# A nanobody against a bacterial hypoxanthine phosphoribosyltransferase: design review

This site poses a mixed chemical problem. Greasy side chains from a helix and a strand form a patch that wants to be covered, but acidic and basic residues crowd around it, and the nearby loops expose backbone that wants hydrogen-bond partners. A binder has to bury the first, match the charges of the second and satisfy the third. The target is hypoxanthine phosphoribosyltransferase from a member of the Acidobacteriota, an enzyme that recycles purine bases into nucleotides. Everything said here about structure and binding is computed, not measured.

Target sequence: MLKLGRTLIDTRTLDEGIARLAAEVDRDQAGRPALLVGILKGSVFFLCDLAKRLKTPVSLDFLQVSSYGSGTKSSGNVRLVRDLTTDVAGKDVIIVEDIVDTGRTLQKIIEILGTRHPKSVKICALLQKRIPGNDDVPIDYLGFPIEDVFVVGYGLDHAEAFRNLPYIAVLEPDGDGSPAPA

Starting nanobody: QVQLVESGGGLVQAGGSLRLSCAASGRFLLLMRFGWFRQAPGKEREFVAAIGQRGDDTYYADSVKGRFTISRDNAKNTVYLQMNSLKPEDTAVYYCAATNKRRAGPDLLEEYNYWGQGTQVTVSS

Here is the predicted structure of the unmutated complex.
Amino acid sequence: MLKLGRTLIDTRTLDEGIARLAAEVDRDQAGRPALLVGILKGSVFFLCDLAKRLKTPVSLDFLQVSSYGSGTKSSGNVRLVRDLTTDVAGKDVIIVEDIVDTGRTLQKIIEILGTRHPKSVKICALLQKRIPGNDDVPIDYLGFPIEDVFVVGYGLDHAEAFRNLPYIAVLEPDGDGSPAPA
Amino acid sequence: QVQLVESGGGLVQAGGSLRLSCAASGRFLLLMRFGWFRQAPGKEREFVAAIGQRGDDTYYADSVKGRFTISRDNAKNTVYLQMNSLKPEDTAVYYCAATNKRRAGPDLLEEYNYWGQGTQVTVSS
């Protein structure tokens, strides 16, 4: 059994970080419109709060991907579950991701977009885990680097639990030592 | 982890042409900026050309503008430097470089985090 542990990033710190990210995007865009592509479902809270702070004209679309199959070691095979409804050709696309671990989700998304001729693609991530091998992920707008722990809140969930916390917290083992679910 | 391997160097007479190739492997190659730098004996490594993800966002050092053309083939993950009207002062080791820091200036050597081993270009008079 897992329980809600320590707060990693409180609501005020999240708000200040999102304001910083919005300013960075607005500076780069210089009034040009952007298409924000949120990665369902975890990015929804971050995407909405970011979009509301942008002075940049924005449109929204969404992608949803999943790991292939239950319980198997992924061979890097991430499946497209829900595709875009918007033509991205010639547009400034900003992918909005809640958390970057290995970068496999972003890798798949970039493969998909590479055939659709956007004007540019940039990556905005709320969180990046500091783990070996993810320094090649080209994050243009990073909210917070974090330690390699399991986190929930602000869109991040564990089996749909804790998603709507207004802050980010670590999930910890219960006092009985129950293992984390897969 | 991005790896870069240059080829196509050699000896050529002044006024001649060479095409350098840089084969890239790794992930996120589509989003990277690629560049060519060169280093002549006894000199510092200097910027030659760079190309961004779209392929039409190209940058050139003044010394090569109009003579050199950078291009990329995303299907082959290969970057090219077409060098025309070569001069003896173009003699150098040419290095392919890549960066995921796309906001930095294209000519800033310190912002490139992946480098090839280099290929020698020698232009005889």

Both chains are numbered sequentially, so nanobody positions do not follow an antibody scheme. On the target, I110, V121, I123 and P138 supply much of the greasy surface; E24, D28, D135, D136 and D140 are acidic, while R27 and K119 are basic. The starting binder places R27, F28, L30 and L31 from CDR1, Q53 and R54 from CDR2, and N100, R102 and R103 from CDR3 against this surface.

1. Trial 1 makes the mutation Q53F in CDR2. Predicted affinity is higher, and F53 is carried forward in the new running best. The binder's Q53 packs on the target's S120 and hydrogen-bonds through its side chain to the backbone of V121. F53 gives up that bond but packs on P118, K119 and S120, and the neighboring R54 gains a hydrogen bond to the backbone of P118. The likely reason is that a large aromatic ring covers more of this edge than an amide does.

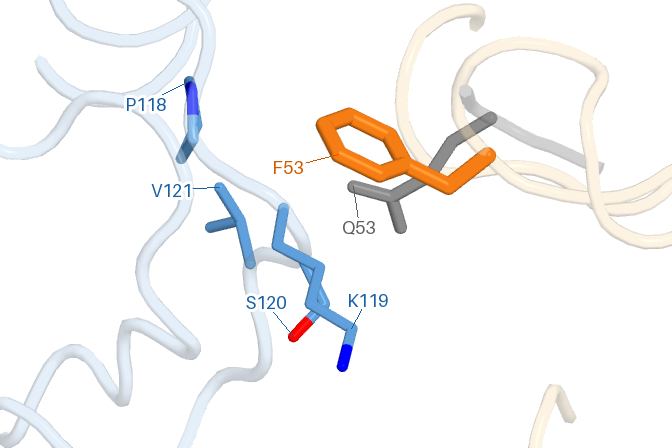
Close-up of Q53F, with the old side chain gray, the new one orange and target residues P118, K119, S120 and V121 blue. The close-ups each come from a single predicted structure, whose polar contacts are dashed; only those that persist from model to model count as bonds in the text.

2. Trial 2 tests Y114H, near the end of CDR3. The variant scores below the running best, so Y114 stays. That tyrosine makes only slight contact with the target's D135 and D136, and H114 makes no lasting contact at all. Histidine's smaller ring probably reaches less of this acidic loop.

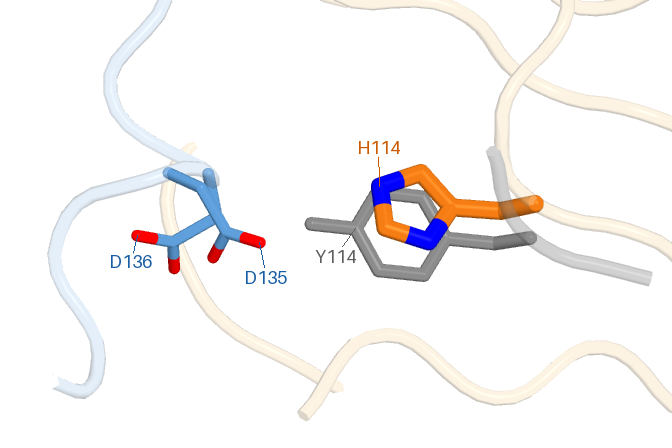
Close-up of Y114H beside target residues D135 and D136.

3. Trial 3 replaces a CDR3 arginine with histidine, R103H. This is predicted to impair binding severely, and R103 is kept. In the running best, the binder's R103 forms salt bridges with the target's E24 and D28 and packs on D140 and Y141, despite sitting close to the target's own R27. H103 retains only the packing on D140, and F53 loses its contact with K119. Histidine is shorter and mostly uncharged at neutral pH, which plausibly explains the lost pairing with the two acids.

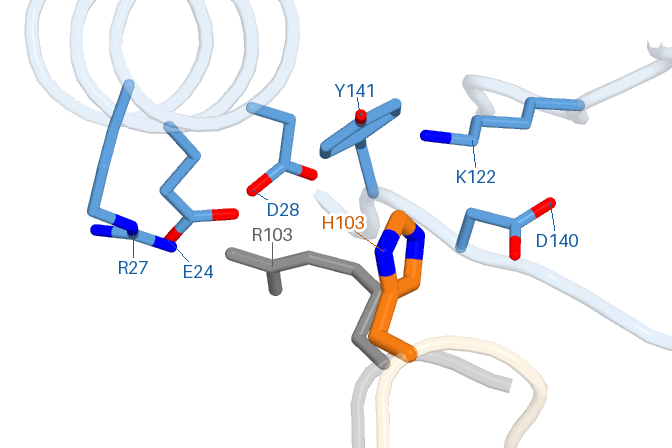
Close-up of R103H with target residues E24, R27, D28, K122, D140 and Y141.

4. Trial 4 combines F53W/R54Y/R102K, two mutations in CDR2 and one in CDR3. Predicted affinity is lower, and none of the three is adopted. W53 still packs on P118 and S120 and adds V121, but Y54 swaps R54's contacts with P118 and K119 for packing on G114. K102 has no steady contact, whereas R102 hydrogen-bonds to the backbone of V121 and forms a salt bridge with D140. Binder residues F28 and N100 also lose contacts. Losing R102's polar contacts may well contribute, but the trial cannot divide the blame.

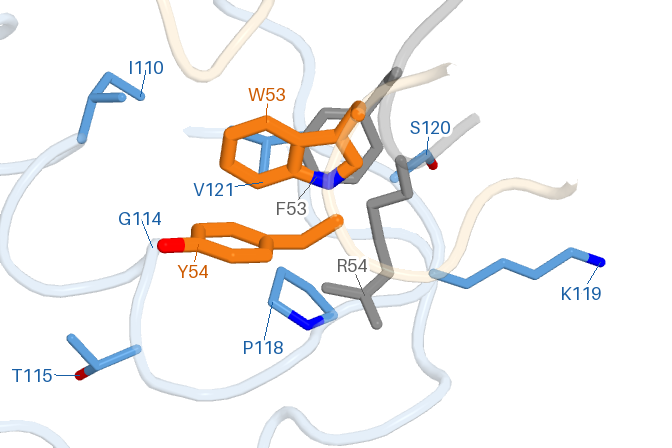
Close-up of F53W and R54Y with target residues I110, G114, T115, P118, K119, S120 and V121.

5. Trial 5 changes the same CDR3 arginine alone, R102S. The variant falls far below the running best in predicted affinity, and R102 remains. S102 keeps a hydrogen bond to D140 but loses the salt bridge and the bond to the backbone of V121. Nearby, R103 shifts some packing from D140 to D28, and N100 loses its hydrogen bond to the backbone of V137. Serine is short and uncharged, so it probably cannot replace both of arginine's interactions.

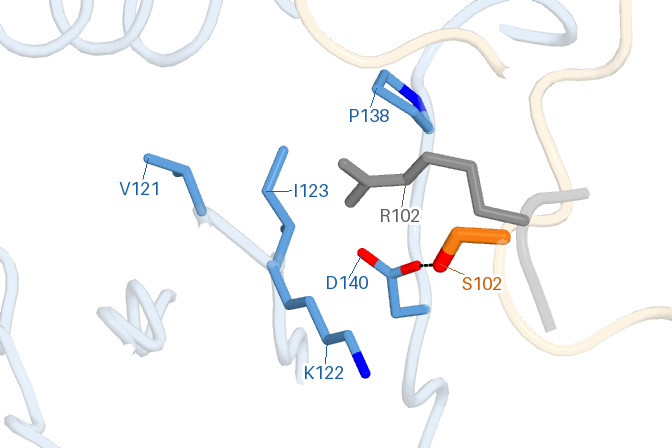
Close-up of R102S with target residues V121, K122, I123, P138 and D140.

6. Trial 6 brings together F53Y/R54F/Y114W. It is predicted to improve binding, and all three mutations are carried forward in a new running best. The CDR2 contacts are rearranged: Y53 has no steady contact, while F54 packs on P118, S120 and V121, and its backbone hydrogen-bonds to that of V121. The backbone of G55 gains a similar bond to K119. In CDR3, W114 packs on D135 and D136, which Y114 only grazed. Larger aromatic contact at 54 and 114 is a reasonable explanation, though the three mutations' shares are unknown.

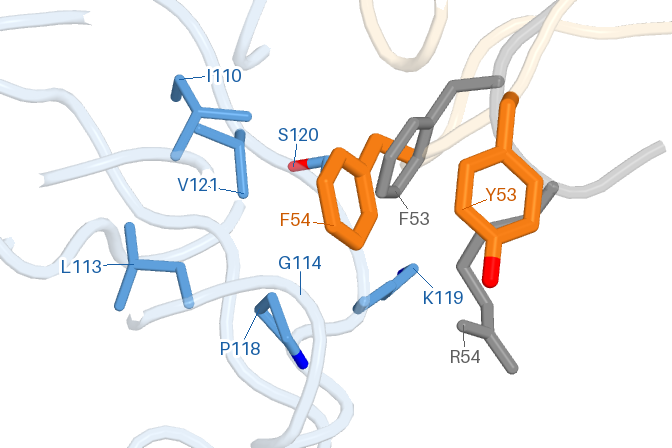
Close-up of R54F and F53Y, with the old binder laid onto the new pose and target residues I110, L113, G114, P118, K119, S120 and V121 drawn.

7. Trial 7 joins F28S/F54Y/R103Y, one mutation in each CDR. The combination is predicted to impair binding by a large margin, and the running best is unchanged. Its modelled placement is too uncertain for its contacts to be read. What is at stake is clear from the running best: F28 packs across G103, L106, Q107, D136, V137 and P138, F54 covers P118, S120 and V121, and R103 pairs with E24 and D28. Removing the positive charge at 103 may hurt, but no single mutation can be held responsible.

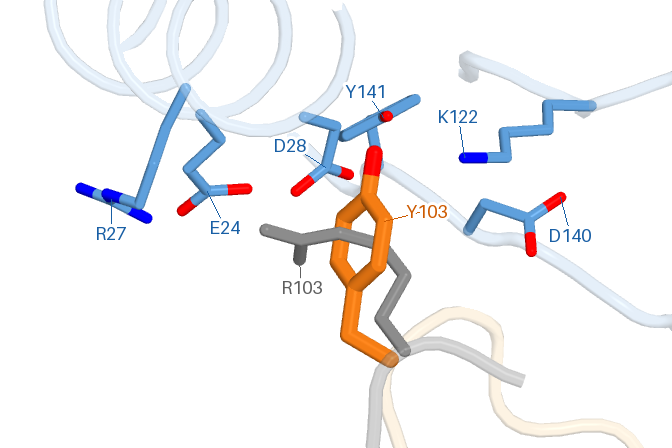
Close-up of R103Y, with the variant laid onto the earlier design's pose and target residues E24, R27, D28, K122, D140 and Y141 drawn.

8. Trial 8 makes one CDR1 mutation, R27T. Predicted affinity drops sharply, so R27 stays. The binder's R27 hydrogen-bonds to the backbone of T102 and G133, forms a salt bridge with D136 and packs on Q107. T27 preserves only the packing. The G55 backbone bond to K119 and N100's bond to the backbone of V137 also disappear. A short, neutral threonine most likely cannot reach or pair as arginine does.

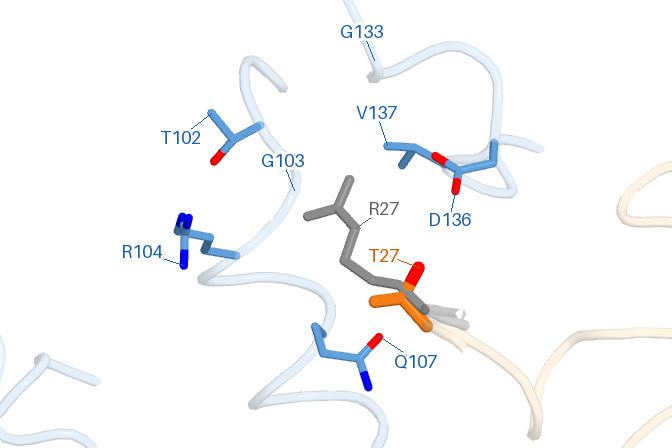
Close-up of R27T with target residues T102, G103, R104, Q107, G133, D136 and V137.

9. Trial 9 trims a CDR1 side chain with L31V. The result scores below the running best, and L31 is retained. L31 packs on I110, V121, I123 and P138; V31 holds on to I110 and P138 only. Y53 picks up packing on S120 and V121, but the G55 backbone bond to K119 is lost. Valine's smaller size probably leaves part of the greasy patch less well covered.

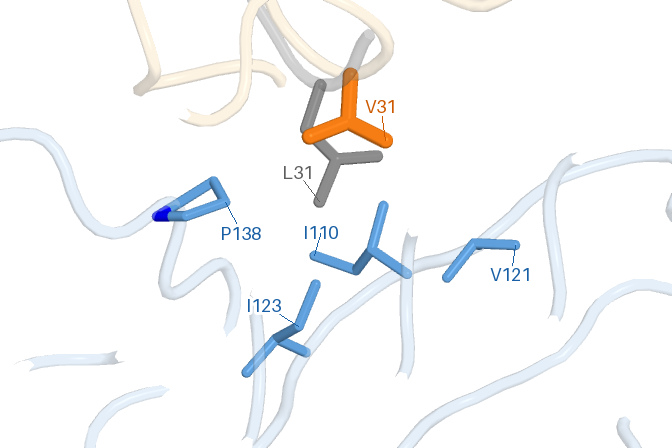
Close-up of L31V with target residues I110, V121, I123 and P138.

10. Trial 10 applies R27Q/F28L/G55A. Predicted affinity is far lower, and all three original residues are kept. No dependable pose is available for the variant, so its new contacts remain unknown. Q27 is polar but lacks the charge that R27 uses to pair with D136, a plausible part of the loss. F28L and G55A may also matter, and this trial does not separate them.

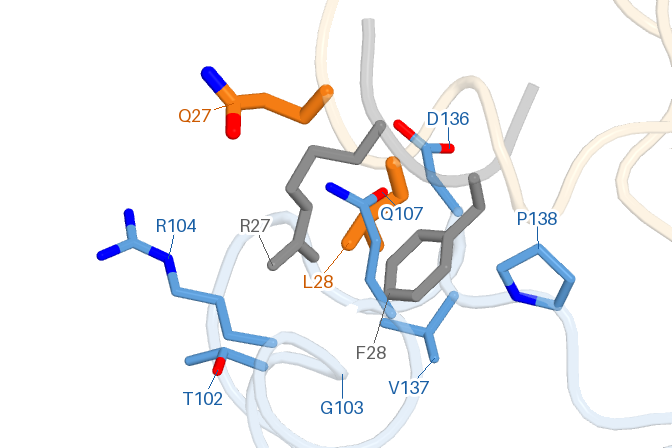
Close-up of F28L and R27Q with target residues T102, G103, R104, Q107, D136, V137 and P138.

11. Trial 11 tries R27F/F28L/R102K. The variant is expected to bind far more weakly than the running best, which stands. Again, the model does not place it reliably enough to compare contacts. F27 offers an aromatic ring but no charge for D136, which could account for some of the damage. The contributions of L28 and K102 cannot be isolated.

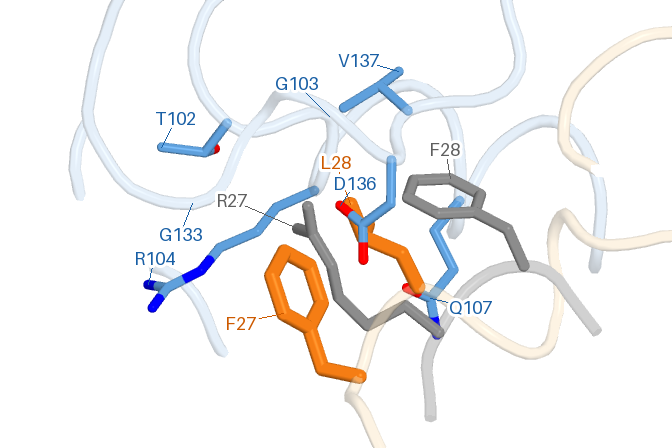
Close-up of F28L and R27F with target residues T102, G103, R104, Q107, G133, D136 and V137.

12. Trial 12 returns to position 27 with a single mutation, R27Y. It is predicted to impair binding badly, and R27 is kept once more. The pose is too uncertain to show what Y27 touches. Tyrosine is large and can hydrogen-bond, yet it is neutral at ordinary pH, so the missing positive charge near D136 is the likeliest problem.

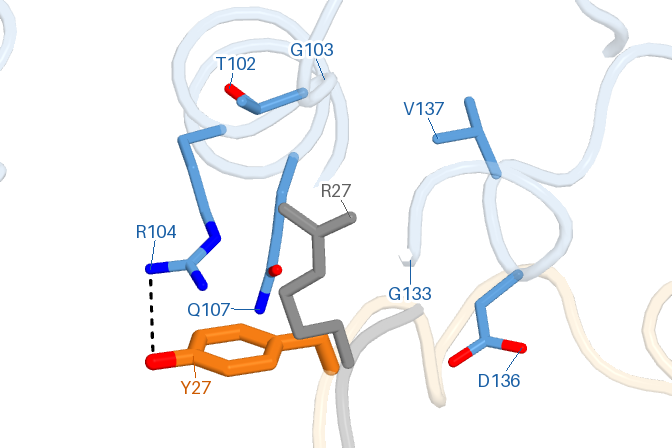
Close-up of R27Y with target residues T102, G103, R104, Q107, G133, D136 and V137.

13. Trial 13 shrinks a CDR2 side chain, F54V. Predicted affinity is lower, and F54 stays. V54 only grazes K119, losing the packing on P118, S120 and V121 along with the backbone bond to V121. L31 also loses I123, and G55 loses its backbone bond to K119; new packing by F28 on I110 and Y53 on S120 does not make up the difference. Valine is probably too small to cover this edge.

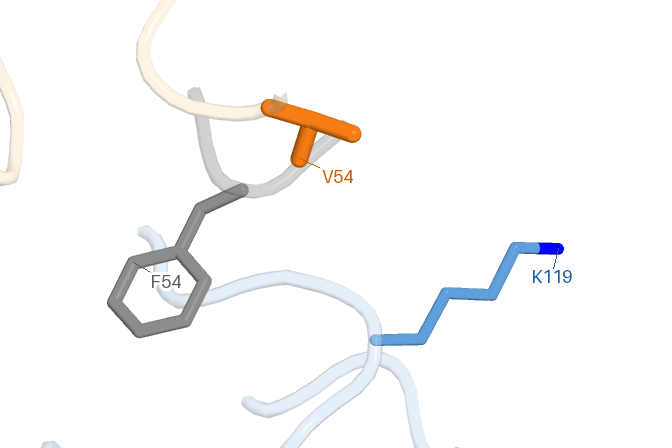
Close-up of F54V, with the old binder laid onto the new pose and target residue K119 drawn.

14. Trial 14 introduces L30T in CDR1. This variant ranks below the running best, so L30 remains. L30 packs on I110, whereas T30 makes only marginal contact with it. F28 gains packing on I110, but L31 loses I123 and the G55 backbone bond to K119 goes too. Threonine is smaller and more polar, which likely suits a greasy isoleucine less well.

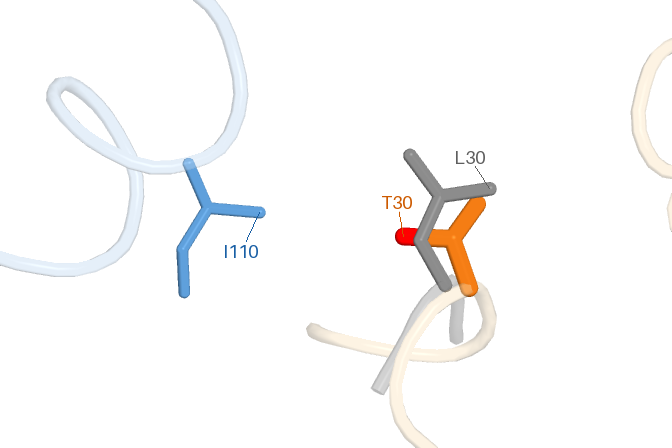
Close-up of L30T beside target residue I110.

15. Trial 15 combines L31F/G55V/R103L. It scores below the running best, and none of its mutations is carried forward. F31 packs on the same four residues as L31. V55 packs on K122 but lacks G55's backbone bond to K119, while L103 keeps the packing on D140 and Y141 without the salt bridges to E24 and D28. The lost charge pairing is a sensible suspect, though the effects remain entangled.

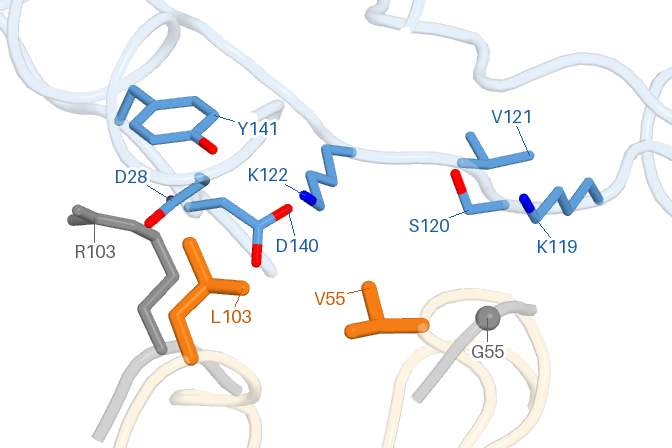
Close-up of R103L and G55V with target residues D28, K119, S120, V121, K122, D140 and Y141.

The overall best is therefore the design from trial 6, which differs from the start by Q53Y/R54F/Y114W and has a far higher predicted affinity.

Final nanobody: QVQLVESGGGLVQAGGSLRLSCAASGRFLLLMRFGWFRQAPGKEREFVAAIGYFGDDTYYADSVKGRFTISRDNAKNTVYLQMNSLKPEDTAVYYCAATNKRRAGPDLLEEYNWWGQGTQVTVSS

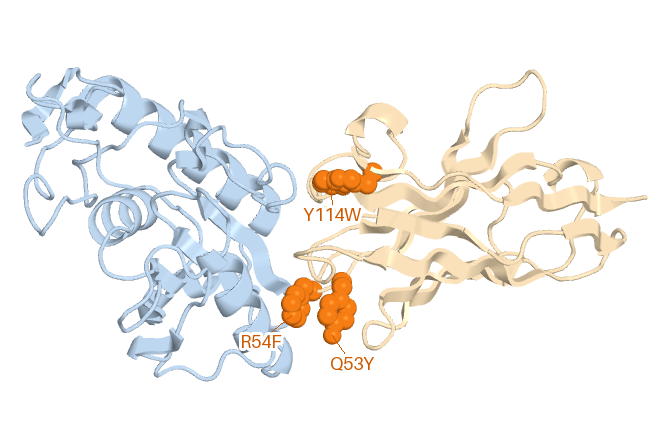
The whole final complex, with the target pale blue, the binder pale orange and the side chains that differ from the start shown as orange spheres.

For this target, the predictions most clearly favor arginine at binder positions 27, 102 and 103. R27 serves D136 and the backbone of T102 and G133; R102 serves D140 and the backbone of V121; R103 serves E24 and D28. Single mutations at each position cost a great deal, and no combination that removed one of these arginines scored better. Lysine at 102 was tried only in company, so charge alone may or may not suffice there.

The greasy patch calls for side chains of adequate size. Leucine is favored at 30 and 31, facing I110 and its neighbors, over the smaller threonine and valine tried there. Phenylalanine at 54 is favored over valine; tyrosine there appeared only in losing combinations. F28 covers a wide area, but its replacements were never tested alone, so its importance is likely rather than shown.

Position 53 is less settled. Phenylalanine improved on glutamine, and tyrosine arrived in the best combination despite lacking steady contact. At 114, tryptophan beside D135 and D136 looks promising but was not isolated, while histidine was worse than tyrosine. G55 is best left alone for now, since its backbone bond to K119 accompanies the best design, although its mutations were tested only in combinations.

The predictions thus advise against neutralizing the three arginines or trimming the greasy contacts at 30, 31 and 54.